# Substitutions in a nanobody against a LysR substrate-binding domain

A glutamate juts from a helix on the target, a negative charge amid proline-rich loops. It belongs to a LysR substrate-binding domain-containing protein from Gammaproteobacteria, and the binder facing it is a 121-residue nanobody. All structures and binding changes here are computed predictions, not laboratory observations.

Target sequence: MQPSEHRHVSRPCHCSTANCCFHRHHADCTGTLLAKQRMEEPETPVRLIETTEKDQHQGLKDGRYCLGLFLSMNEPPLARKAFSLWQDELALALPSRSPLLAFAEVPLGEAVPYPLIMWQRGYCSPLGQQIESLLSSAASKLNAVDRVSSFELMAVLVASGYGIRLATKSRISCSRNLDLVMRPLANGSHQVTTYLALPHSPMPATVKRLIQRAQAVANNDSL

Starting nanobody: QVQLVESGGALVQPGGSLRLSCAASGFTVSKSVMRWYRQAPGKEREWVAGIVSARGFTSYEDSVKGRFTISRDDARNTVYLQMNSLKPEDTAVYYCAKLVVRGAFSAYEYWGQGTQVTVSS

Predicted complex (target, then binder):
Amino acid sequence: MQPSEHRHVSRPCHCSTANCCFHRHHADCTGTLLAKQRMEEPETPVRLIETTEKDQHQGLKDGRYCLGLFLSMNEPPLARKAFSLWQDELALALPSRSPLLAFAEVPLGEAVPYPLIMWQRGYCSPLGQQIESLLSSAASKLNAVDRVSSFELMAVLVASGYGIRLATKSRISCSRNLDLVMRPLANGSHQVTTYLALPHSPMPATVKRLIQRAQAVANNDSL
Amino acid sequence: QVQLVESGGALVQPGGSLRLSCAASGFTVSKSVMRWYRQAPGKEREWVAGIVSARGFTSYEDSVKGRFTISRDDARNTVYLQMNSLKPEDTAVYYCAKLVVRGAFSAYEYWGQGTQVTVSS
């Protein structure tokens, strides 16, 4: 009779995402990474934790998180060790009766006169601040009618006609709300990149292998 | 009361240029969203260009990018459409419009009477 070699206790790998920035890019990319991790190394459990940018920074520094995910339109500073993983772009989430649906691609200047639902301040940094700066470049005063940190709450508000919102194209497109419509922006791409943020302390081999899997998933885009 | 008066439409040869003017009264152009539309015979009206706010952010329909330029003169309260490299497909009545947004579902436009542009081969 062969004894079981199953471990009684495994160290969990706590991966954090910025609270407002966790989303299904292609519905598959984070899911593909986690499925690959469970297939190849099931003995190392992974926990996803939604948190703020400030808590992510602190938890990567003090060892509470082994890796971080965040969204940005700009490359992070070199002092913040991070790899680019996946690309997305900004788009508009519109109610199904919006006059802006007359455009196949909406010029930013045509969107800014409408009531805007913004990111709640302090959440989804740096992307939330970058979006607000972009909108301010097209208008001297924004009509910000609400601020929310949840995509689900935003989807309800937009579908009900309270306003419009910029979000990532993939997040809007994966929504199953029939009263919510995606429109890309005109006049070039406003790229949004998912970054993998590294811990400050030396990494265990388990974390290094998870990073390698993330890089493999990111590099498996079509040639 | 809001009024928009277009002028400058003419008959022109292909490759030529025209400048359309839209004189506005009853509101301030620099604080408004202004648009040019065109309507060819038997076709629906199509958006051509827009200009927004004091920052002057501009946008264009794909077929006119690089050929048409929307601008404004705040002192004269006037919007312009400079049209270069004109093609027979640009033949239409051109309308100036002021957009008013009331909510996420609701916008309407004040229209001018239009000015005829004809590009003959």

Numbering runs sequentially along each chain, without an antibody scheme. Each step modifies the best design so far and is compared with it.

## Step 1: valine 33 to tryptophan, arginine 35 to asparagine

Problem: In the binder's CDR1, Val33 rests against target Pro113, and Arg35 forms a salt bridge with that glutamate, Glu110. What do these substitutions do to the interaction?

Solution: They loosen the predicted interaction, and no reliable pose emerges. Added bulk or the lost charge could be responsible.

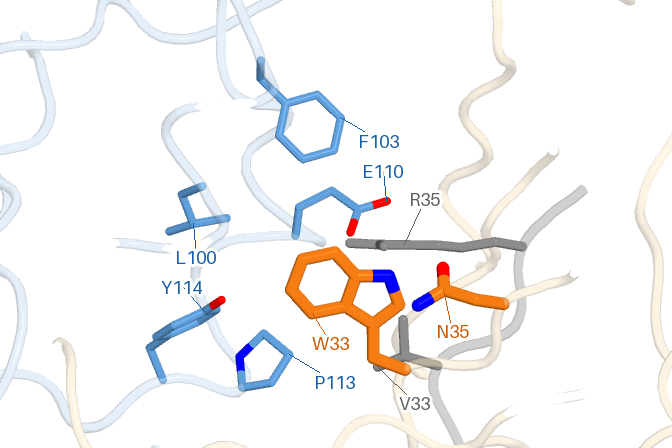
Valine 33 to tryptophan and arginine 35 to asparagine near target Glu110 and Pro113, with old side chains gray, new ones orange and target residues blue. Only one of the repeated predictions is pictured each time, with dashes for its possible hydrogen bonds; only those that persist from model to model count as bonds in the text.

## Step 2: serine 59 to tryptophan, valine 101 to alanine

Problem: Binder Ser59 touches target Pro107, while Val101 in CDR3 meets target Pro113 and Tyr114. Gain, loss, or wash?

Solution: A predicted loss, with the binder's placement uncertain. Tryptophan may crowd its neighbors, or alanine may leave a gap.

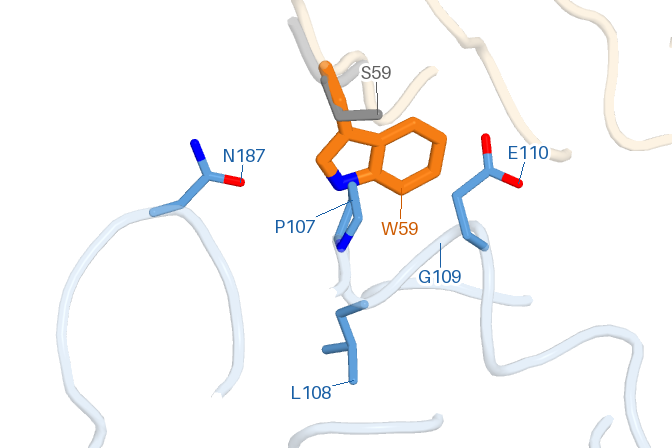
Serine 59 to tryptophan near target Pro107 and Asn187.

## Step 3: arginine 35 to tryptophan

Problem: Binder Arg35 pairs with target Glu110. True or false: tryptophan here would boost affinity?

Solution: False; predicted affinity goes down, and the starting design stays. There is no dependable pose, plausibly because a neutral ring cannot replace a salt bridge.

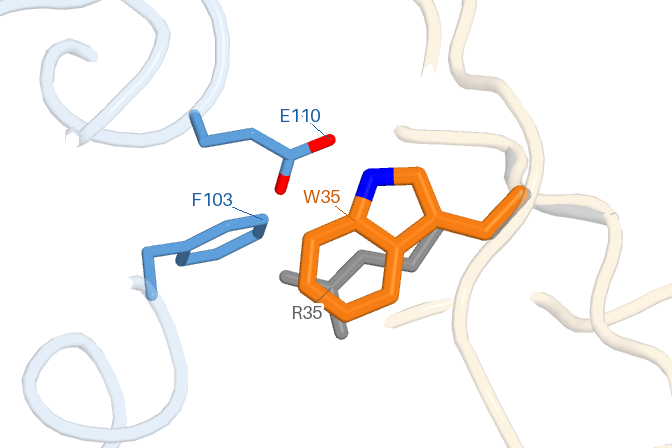
Arginine 35 to tryptophan, overlaid on the earlier pose near target Phe103 and Glu110.

## Step 4: arginine 55 to serine

Problem: In CDR2, Arg55 hydrogen-bonds to the target backbone at Ser136 and Ala139 and leans on Ser137 and Ala139. Is binding enhanced by serine?

Solution: Yes, predicted binding is greatly enhanced, and this becomes the best design so far. Ser55 hydrogen-bonds to the backbone of target Ala138 and touches Ala139. A short polar side chain probably fits this helix end more easily than a long, flexible one.

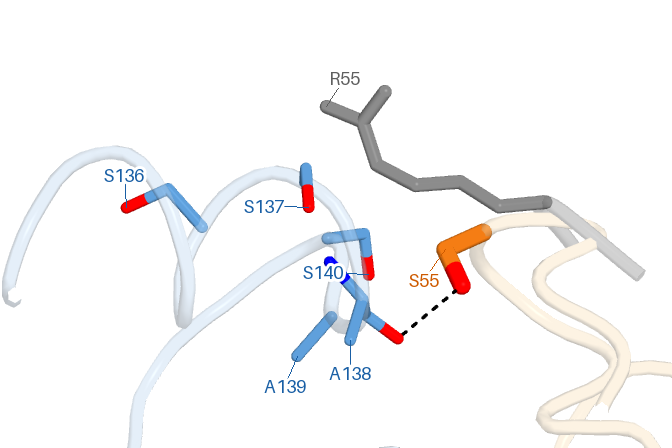
Arginine 55 to serine beside target Ser136 through Ser140.

## Step 5: arginine 35 to glutamate, glycine 103 to valine

Problem: Binder Arg35 still pairs with target Glu110, and Gly103 in CDR3 grazes target Tyr114 and Pro115. What happens to the interaction when both change?

Solution: It is predicted to loosen sharply, leaving no trustworthy pose. Repulsion between glutamates is a likely cause, though valine may contribute.

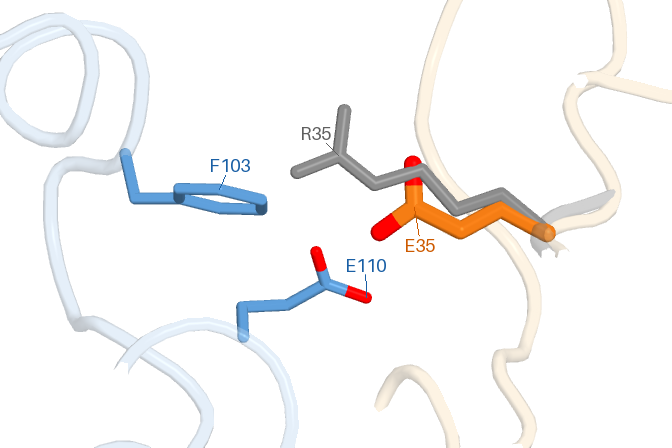
Arginine 35 to glutamate, overlaid on the earlier pose near target Phe103 and Glu110.

## Step 6: serine 55 to methionine

Problem: Binder Ser55 bonds to the backbone of target Ala138. Is methionine a gain, loss, or wash?

Solution: A large predicted loss, without a convincing pose. Methionine is longer and lacks a hydroxyl, so it presumably forfeits that hydrogen bond.

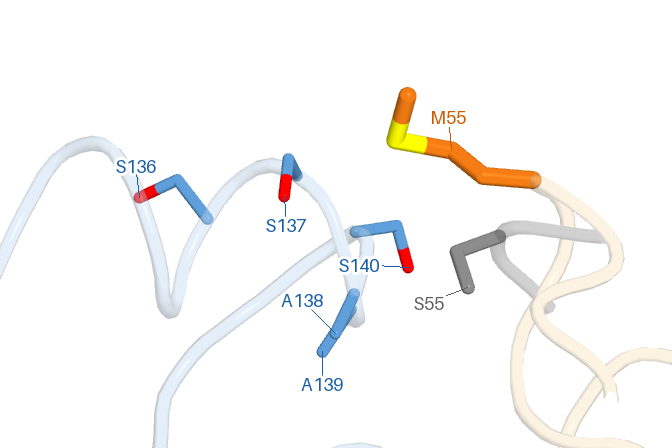
Serine 55 to methionine beside target Ser136 through Ser140.

## Step 7: serine 55 to tyrosine

Problem: Binder Ser55 sits against target Ala138 and Ala139. True or false: tyrosine would raise affinity?

Solution: False; computed affinity falls steeply, and the pose is unresolved. Tyrosine has a hydroxyl, but its ring probably holds it too far out to mimic serine.

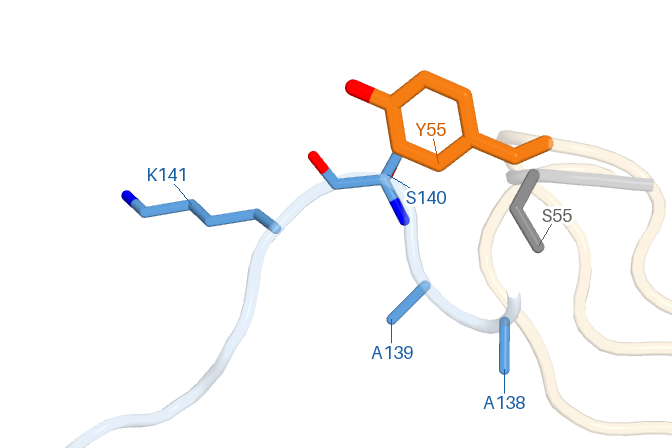
Serine 55 to tyrosine, overlaid on the earlier pose near target Ala138 through Lys141.

## Step 8: phenylalanine 57 to tyrosine, phenylalanine 105 to isoleucine

Problem: Phe57 in CDR2 covers target Leu108, Gly109 and Ala138. Phe105 in CDR3 contacts target Pro95, Arg97, Ser160 and Gly161. Does this pair of substitutions enhance binding?

Solution: Yes, modelled binding improves, and both carry forward. Tyr57 keeps the same partners, while Ile105 retains only target Pro95 and Arg97. Isoleucine may fit more comfortably, but this step cannot assign credit.

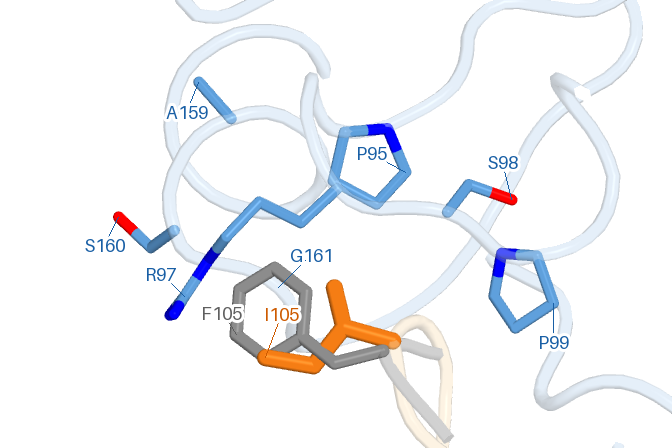
Phenylalanine 105 to isoleucine near target Pro95, Arg97, Ser160 and Gly161.

## Step 9: serine 55 to valine, tyrosine 57 to serine

Problem: Binder Ser55 bonds to target Ala138, and binder Tyr57 spans target Leu108, Gly109 and Ala138. What does replacing both do to the interaction?

Solution: It loosens the computed interaction. Val55 touches target Ala139 and Ser140 without the hydrogen bond, Ser57 reaches only Ala138, and binder Ala107 loses target Tyr114. Either the missing bond or the thinner packing could explain it.

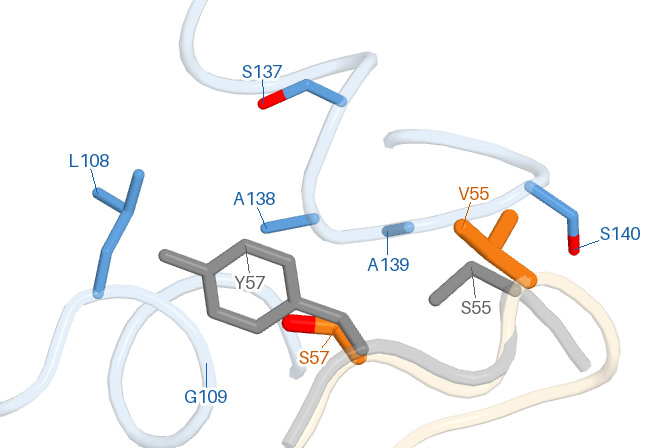
Serine 55 to valine and tyrosine 57 to serine near target Gly109, Ala138 and Ala139.

## Step 10: isoleucine 105 to glutamate, serine 106 to glycine

Problem: Binder Ile105 lies against target Pro95 and Arg97, and its neighbor Ser106 brushes target Pro99. Quick check: gain, loss, or wash?

Solution: A heavy predicted loss, with no settled pose. Glutamate may suit this packing role poorly despite the nearby arginine, or glycine may make CDR3 too flexible.

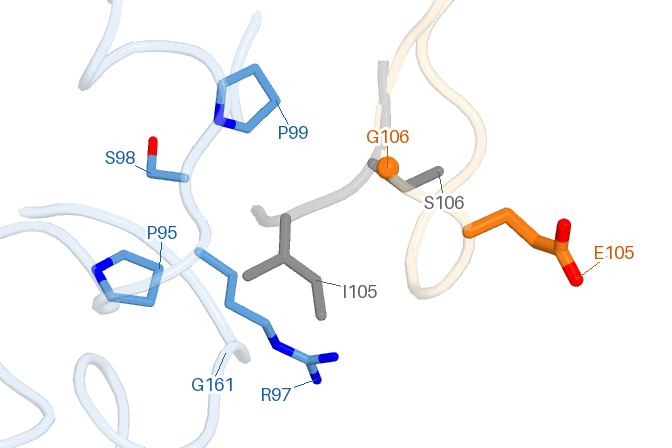
Isoleucine 105 to glutamate and serine 106 to glycine, overlaid on the earlier pose near target Pro95, Arg97 and Pro99.

## Step 11: tyrosine 57 to phenylalanine

Problem: Binder Tyr57 contacts target Leu108, Gly109 and Ala138. True or false: removing its hydroxyl would boost affinity?

Solution: False; predicted affinity stays about level, and Tyr57 remains. Phenylalanine makes the same contacts, suggesting that the hydroxyl matters little and that Ile105 drives the gain in step 8.

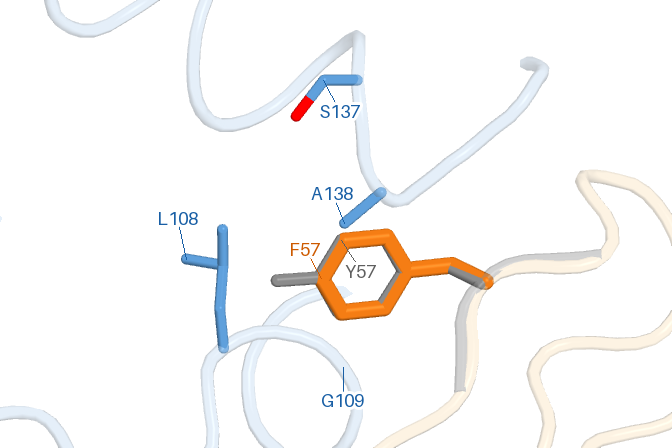
Tyrosine 57 to phenylalanine near target Leu108, Gly109 and Ala138.

## Step 12: tyrosine 57 to tryptophan

Problem: The ring of binder Tyr57 lies across target Leu108, Gly109 and Ala138. Is binding enhanced by tryptophan?

Solution: No, predicted binding is greatly diminished. Trp57 keeps target Leu108 and Ala138 but loses Gly109, perhaps because the larger ring cannot sit as snugly against the helix.

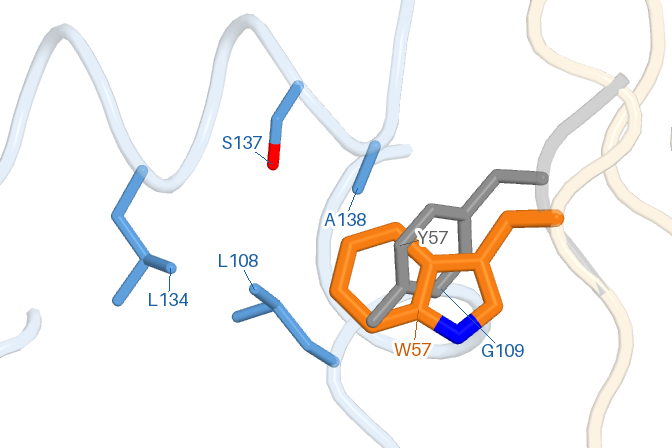
Tyrosine 57 to tryptophan near target Leu108, Gly109, Leu134 and Ala138.

## Step 13: glycine 50 to phenylalanine, tyrosine 57 to phenylalanine

Problem: In CDR2, Gly50 just skims target Glu110, while Tyr57 covers target Leu108, Gly109 and Ala138. What do two phenylalanines do to the interaction?

Solution: They loosen the modelled interaction severely, and no credible pose results. Since Phe57 alone is roughly neutral, Phe50 is the likely cause, perhaps by crowding target Glu110.

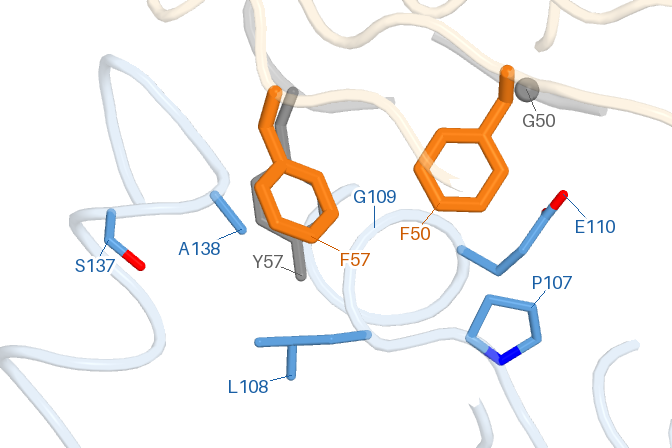
Glycine 50 and tyrosine 57 to phenylalanine near target Gly109, Glu110 and Ala138.

## Step 14: valine 33 to asparagine

Problem: Binder Val33 rests on target Pro113. Is asparagine a gain, loss, or wash?

Solution: A predicted gain, and the substitution is kept. Asn33 still touches Pro113, while binder Ser55 adds packing and a backbone hydrogen bond with target Ser140. The contact at position 33 itself does not explain the gain; a small shift of the binder might.

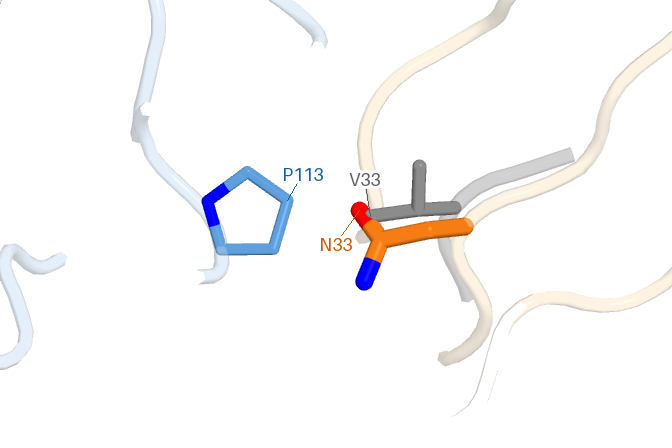
Valine 33 to asparagine beside target Pro113.

## Step 15: tyrosine 57 to isoleucine

Problem: Binder Tyr57 now touches target Gly109 and Ala138. True or false: isoleucine would increase affinity?

Solution: False; expected affinity goes down, so tyrosine stays. Ile57 reaches only target Ala138, and binder Ser55 loses its hold on target Ser140. Binder Ser59 picks up target Pro107, and binder Lys65 replaces Asp62 in hydrogen-bonding to target Asn187. A branched side chain seemingly cannot cover Gly109 as a flat ring does.

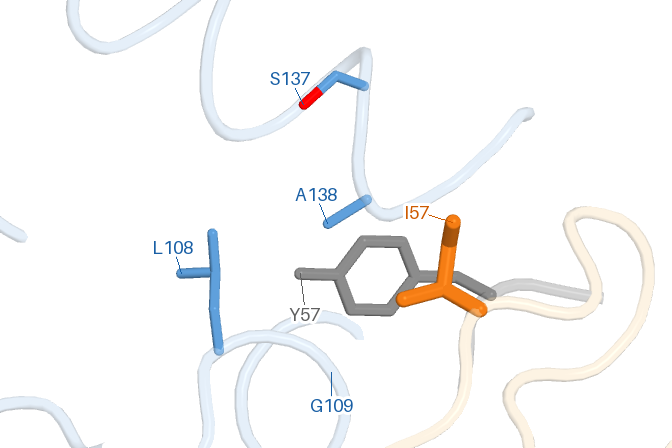
Tyrosine 57 to isoleucine near target Leu108, Gly109 and Ala138.

## The resulting design

The best design overall comes from step 14 and carries Asn33, Ser55, Tyr57 and Ile105. It is predicted to bind far better than the start, with a confidently modelled interface.

Final nanobody: QVQLVESGGALVQPGGSLRLSCAASGFTVSKSNMRWYRQAPGKEREWVAGIVSASGYTSYEDSVKGRFTISRDDARNTVYLQMNSLKPEDTAVYYCAKLVVRGAISAYEYWGQGTQVTVSS

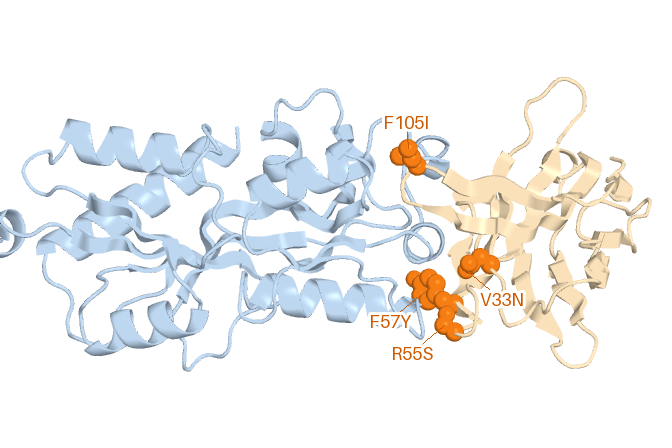
The final complex, with the target pale blue, the binder pale orange and side chains that differ from the start as orange spheres.

## What this target wants

The predictions favor arginine at binder position 35, opposite target Glu110, which framework Trp47 also contacts. In CDR2, they favor a small hydrogen-bonding serine at 55 for the backbone around target Ala138, and tyrosine or phenylalanine at 57 over target Gly109.

Asparagine is preferred to valine at binder position 33, beside target Pro113. CDR3 supplies nonpolar packing, with Val101 against target Pro113 and Tyr114, and isoleucine apparently preferred at 105 against target Pro95 and Arg97.

On the binder, the predictions argue against replacing Arg35, putting long or bulky residues at 55, placing phenylalanine at 50, or using tryptophan or a nonaromatic residue at 57. Tryptophan at 33 or 59 and glutamate at 105 also appear in poorer variants, though only alongside other substitutions.